Q: The target is a calycin-like beta-barrel domain-containing protein from Chitinophaga.

Target sequence: MKLSRVAAIFMVAAMIFSACKKDDAQPEAIFSFTFEGKQYVSSGTSAYYSDTVITGKKTLVIDGVTNNFKEHMQLMITSPDGEMPVGTYGGSAASLMPVTDSTESGYIGVSTINVQITSINSKRAEGTFSGTLSKSGETEKPLTDGTFKVNIN

Starting binder: QVLELLEEVKKLPGAEDFVELIEERYGDVIEALESGESSDSEEVEEAEIAIAFALAMILRYLEWRNRQ

Predicted starting complex, target first:
Amino acid sequence: MKLSRVAAIFMVAAMIFSACKKDDAQPEAIFSFTFEGKQYVSSGTSAYYSDTVITGKKTLVIDGVTNNFKEHMQLMITSPDGEMPVGTYGGSAASLMPVTDSTESGYIGVSTINVQITSINSKRAEGTFSGTLSKSGETEKPLTDGTFKVNIN
Amino acid sequence: QVLELLEEVKKLPGAEDFVELIEERYGDVIEALESGESSDSEEVEEAEIAIAFALAMILRYLEWRNRQ
Repeated sequence: MKLSRVAAIFMVAAMIFSACKKDDAQPEAIFSFTFEGKQYVSSGTSAYYSDTVITGKKTLVIDGVTNNFKEHMQLMITSPDGEMPVGTYGGSAASLMPVTDSTESGYIGVSTINVQITSINSKRAEGTFSGTLSKSGETEKPLTDGTFKVNIN
Repeated sequence: QVLELLEEVKKLPGAEDFVELIEERYGDVIEALESGESSDSEEVEEAEIAIAFALAMILRYLEWRNRQ
């Protein structure tokens, strides 16, 4: 009966390996940044346009839950004129907030995020961002190494 | 729009700390909007945009959290 245990171990290892490959095969949706020395990453992001966040301005909303399921991440990129070509978008906003109902508010950066869109079309946007986040009563803290590669709904 | 967003946020469970943040940063602008004073200045327009961003992010987060 020892040969059947070896076969079972090999099958389990193969399934684990296949699952890792499948996860690695979905590089199209990633949303990440560094804050307070920790990297936050979401692979299950959504992205969509809204014209109701700021009247008369096109806004790309990107949100997701971190892959460890502890935080909710958002980035809002606003175009001044209803178009969103490749370029730099200062005065953008971001947030990092807990998933669970807690007494702690999250962090928000309002008009403190600078975004660079490096590639965009009707179905997808890619770029980088950085800036600051803050919470009531605390000094602003840097958000660095922001990256998004998202599919637009 | 700003005042409508603020009222929607205030209705949601868990909004108190966020409303305090908004009032701490933008209370003067909110009071001016509540008084019905119109504004054409760039400074007030920029503040209204910042408040709308903050309220929209908070609203989307709280609505998402409350559905979990």

A: All structures and effects on binding described here are computed predictions, not laboratory measurements.

Q: What does Y26F/M57N do to the binder?

A: Y26 grazes target V110, while M57, in helix 3, lies against target strand residues Q74, M76, A93, A94 and S95. The predicted effect is negative, so the start remains the working design. No reliable binding arrangement emerges. Short, polar asparagine may suit that patch badly, though either replacement could be responsible.

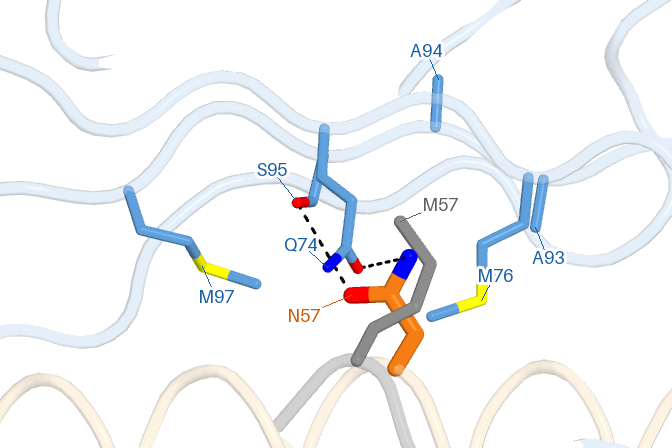
M57N, with the old side chain gray, the new one orange, and target residues including Q74, M76 and A93 blue. The close-ups each come from a single predicted structure, whose polar contacts are dashed; some don't hold up in repeat predictions, and the text doesn't count them.

Q: And E24I/Y61N?

A: E24 hydrogen-bonds to target S136, and Y61 meets target H72, M97 and P98. The predicted effect is neutral, and neither is kept. I24 loses the bond, while N61 hydrogen-bonds to target H72, Q74 and S95, perhaps offsetting the missing ring.

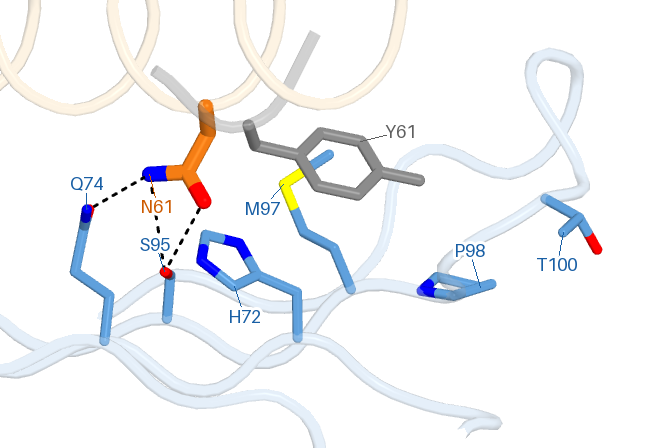
Y61N beside target H72, Q74, S95 and M97.

Q: What about L21M/R60N?

A: L21, in helix 2, rests on target S136, and R60 on target M76. This variant is a better predicted binder and becomes the working design. M21 reaches target I108, and N60 hydrogen-bonds to target Y48 and Q74. Either the hydrophobic contact or the compact amide's bonds could explain the gain.

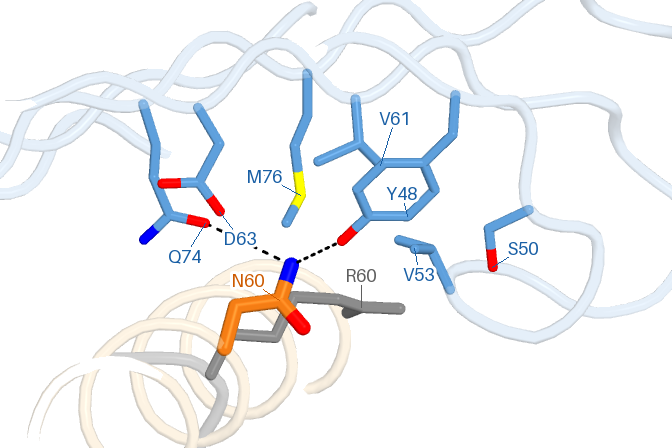
R60N near target Y48, Q74 and M76.

Q: How does A50G fare?

A: A50, in helix 3, only brushes target V110. The predicted effect is positive, and G50 is carried forward. Glycine touches that valine just as lightly, and binder R25 loses a bond to target S134, so the contacts don't explain the improvement.

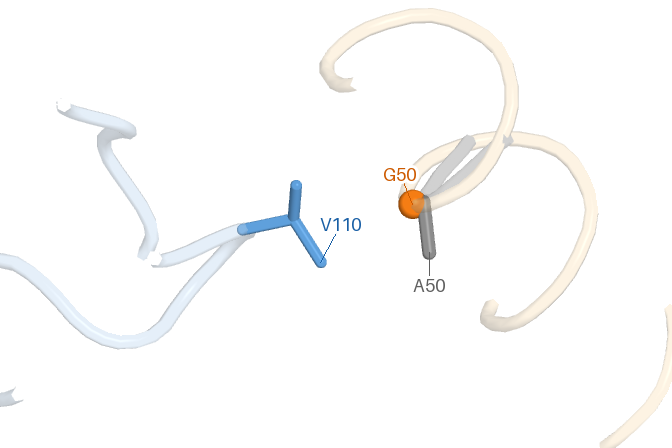
A50G next to target V110.

Q: What happens with D17L/F53L?

A: D17 skims target S102 and T103, while F53 covers target V53, I54, M76, T78, A93 and V110. Predicted binding is about the same, so the working design stands. L53 retains only target I54, M76 and A93, but L17 settles against target T103 and E104, possibly compensating.

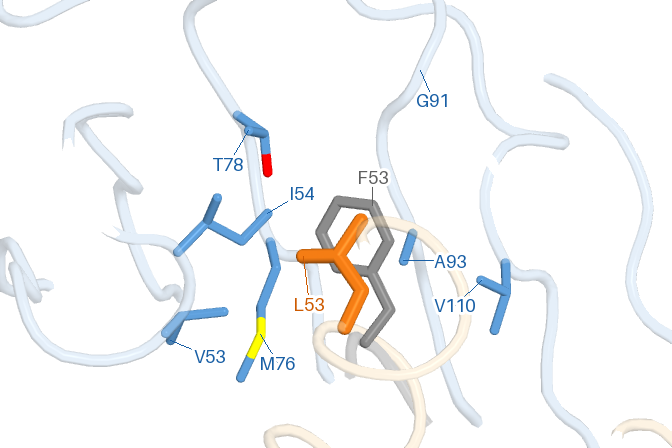
F53L among target I54, M76, A93 and V110.

Q: And F18Q alone?

A: F18, in helix 2, sits against target M97 and S105. The variant is a poorer predicted binder and is dropped. Q18 leaves the methionine and hardly reaches the serine. A polar amide probably cannot replace an aromatic ring's packing against methionine.

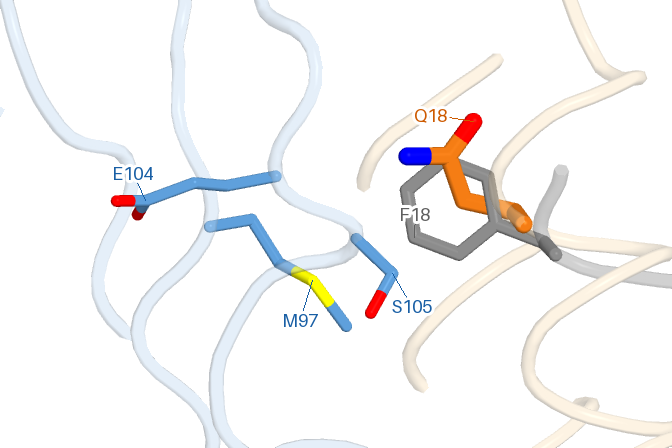
F18Q with target M97, E104 and S105.

Q: What comes of D17R/G50E/F53M/M57L?

A: D17 and G50 make only glancing contacts, F53 covers the patch around target I54 and M76, and M57 lies across the target's strands. Together their replacements have a positive predicted effect, and all enter the working design. R17 meets target E104 and bonds to target T103's backbone. E50 and M53 both contact target V110 and S111. L57 keeps methionine's contacts, including its backbone bond to target Q74, and adds target I108. Broader coverage may help, but no single replacement can be credited.

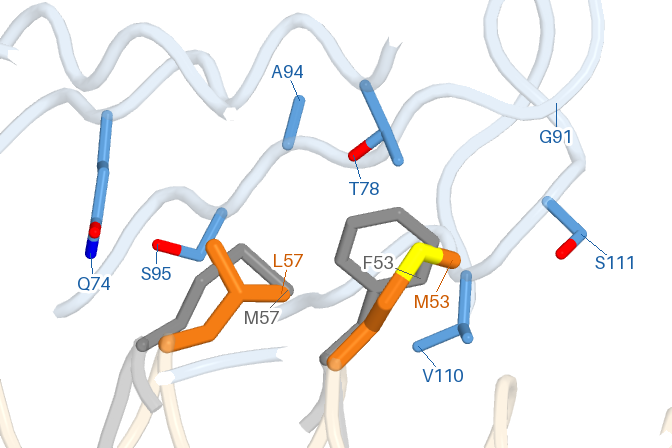
M57L and F53M with target Q74, A94, S95, V110 and S111.

Q: What does R25Q change?

A: R25 leans on target I108 and hydrogen-bonds to target S134's side chain and backbone. The predicted effect is neutral, and arginine stays. Q25 has no lasting contact, but binder I58 now meets target I108, which may cover the loss.

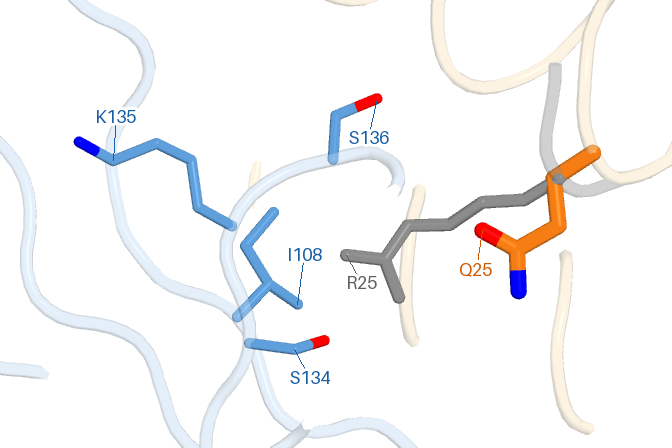
R25Q near target I108 and S134.

Q: How about F18Y/R65Y?

A: F18 touches target M97 and S105, and R65 bonds to target V99's backbone. This is an equivalent predicted binder and is not adopted. Y18 still contacts the methionine, suggesting that either ring serves, while Y65 trades the hydrogen bond for packing against the valine.

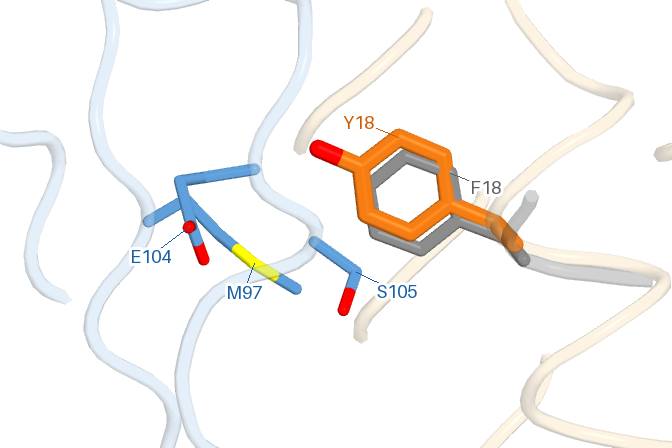
F18Y beside target M97 and S105.

Q: And E46Q?

A: E46, in helix 3, has no persistent target contact. Predicted binding hardly moves, leaving the working design unchanged. Q46 gains a hydrogen bond to target S111, which may be worth little in competition with water.

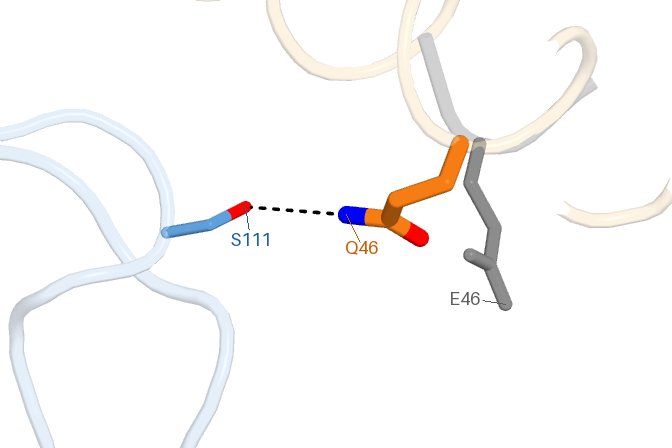
E46Q next to target S111.

Q: What follows from M21F/L57Y?

A: Both old residues touch target I108, and L57 also spans target Q74, M76 and A93 through S95. The variant is a far poorer predicted binder and is discarded. F21 keeps the isoleucine contact, Y57 loses it, and binder M53 comes away from target M76, V110 and S111. Tyrosine's bulk may displace this neighbor one helical turn away, though F21 could contribute.

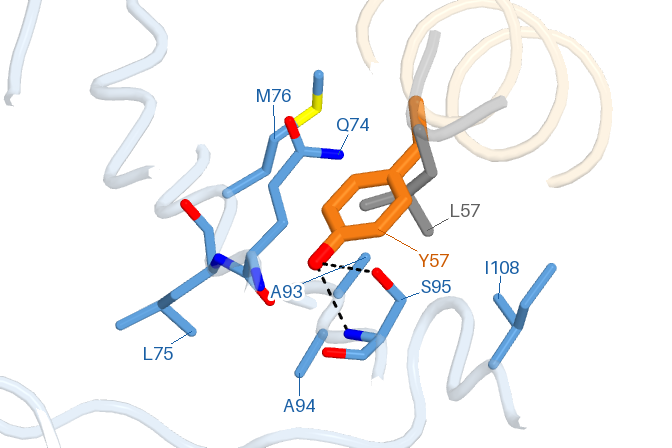
L57Y among target Q74, M76, A94 and I108.

Q: What about E46Q/I58Y?

A: E46 lacks a steady partner, and I58 just grazes target M97. The predicted effect is positive, and both join the working design. Q46 again bonds to target S111, Y58 still only grazes the methionine, and binder M21 gains target S105 and K135. Since E46Q alone is neutral, Y58 seems to matter, by itself or with Q46, although its own contacts don't show why.

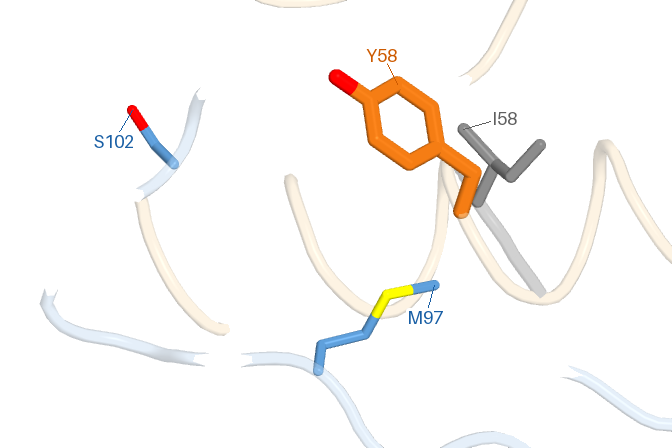
I58Y near target M97 and S102.

Q: How does S35A/I49Y compare?

A: S35 makes no stable contact, and I49 rests on target I54. Predicted binding is essentially unchanged, so neither is retained. A35 stays unengaged, while Y49 adds target K57 and T78 and a bond to target G91's backbone. Extra contacts apparently need not bring a benefit.

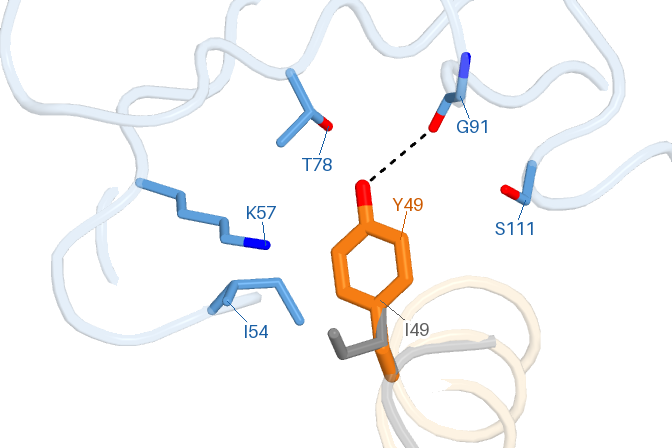
I49Y with target I54, K57, T78 and G91.

Q: And R17Q/R25E/E50R/M53F?

A: R17 now forms a salt bridge with target E104, and R25 holds target I108 and S134. E50 and M53 share target V110 and S111, with M53 also reaching target I54, M76 and A93. The result is a poorer predicted binder, which is set aside. Q17 loses the salt bridge, E25 only brushes target S136, and R50 and F53 leave target S111, although F53 spreads more widely. Weakened helix 2 contacts may outweigh that spread, but the causes cannot be separated.

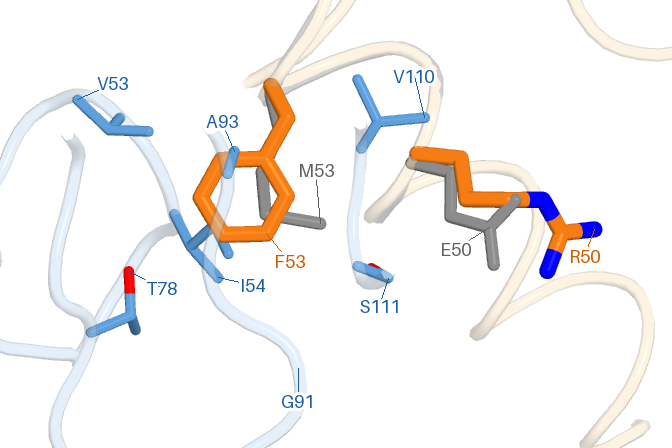
M53F and E50R with target I54, T78, A93, V110 and S111.

Q: What does E24D/A52I/L57Q/Y61W do?

A: E24 bonds to target S136 and G137, A52 skims target V53, L57 lies on the target's strands, and Y61 meets target H72, M97 and P98. The predicted effect is strongly negative, so the working design stays. I52 gains packing and W61 preserves tyrosine's contacts, but the shorter D24 loses its bonds. Q57 bonds to target A94's backbone while losing target S95 and I108. Polarity at binder position 57 is a plausible cause, echoing M57N, though neither variant isolates it.

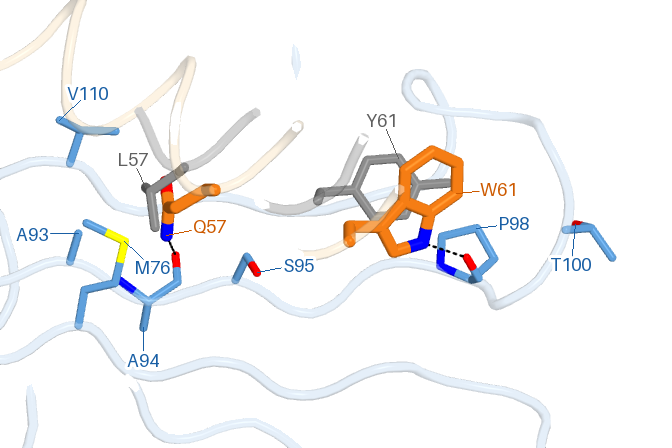
L57Q and Y61W near target M76, A94, S95 and P98.

Q: What about R25E/I49Y?

A: R25 engages target I108 and S134, and I49 touches target I54. This variant is a poorer predicted binder and is not kept. E25 disengages, while Y49 adds target T78 and G91. Because I49Y is tolerated alongside S35A, suspicion falls on R25E. R25Q sheds the same contacts without penalty in an earlier working design, so the negative charge may be the trouble.

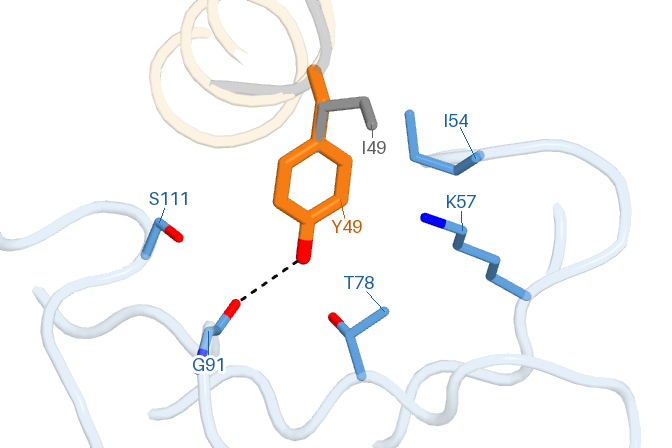
I49Y beside target I54, T78 and G91.

Q: Which design is best overall?

A: The one carrying D17R/L21M/E46Q/A50E/F53M/M57L/I58Y/R60N relative to the start. It is a far better predicted binder than the starting design, with a confidently modelled interface.

Its sequence: QVLELLEEVKKLPGAERFVEMIEERYGDVIEALESGESSDSEEVEQAEIEIAMALALYLNYLEWRNRQ

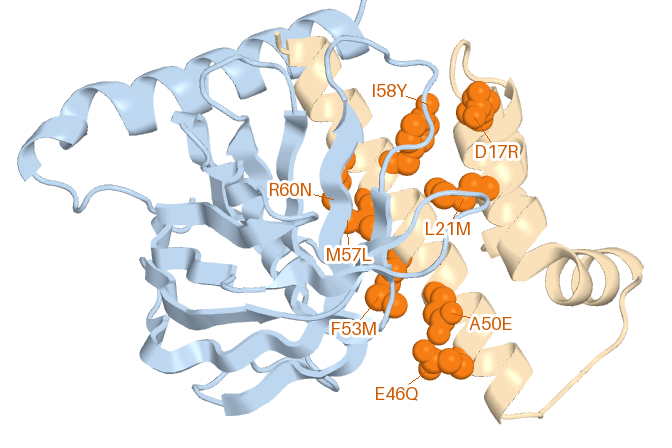
The whole final complex, with the target pale blue, the binder pale orange, and side chains that differ from the start as orange spheres.

Q: What does this target want from a binder?

A: The predictions favor a helix that lays medium-sized hydrophobic side chains across the target's strands. Binder L57 covers target M76, A94, S95 and I108, and binder M53 covers target I54, M76, A93 and V110, although phenylalanine and leucine also appear workable at 53. Beside them, the favored design has an amide at 60 bonding to target Q74, and aromatics at 61 and 64 around target H72.

On helix 2, the predictions favor an aromatic ring at 18 against target M97. The best design also places M21 on target I108, pairs R17 with target E104, and uses the long polar side chains of E24 and R25 to reach target S136 and S134, though their separate contributions are uncertain.

The clearest thing to avoid in the binder is glutamine in place of the ring at 18. On the evidence of combined replacements, the predictions also disfavor a polar amide or bulky tyrosine at 57 and a negative charge at 25.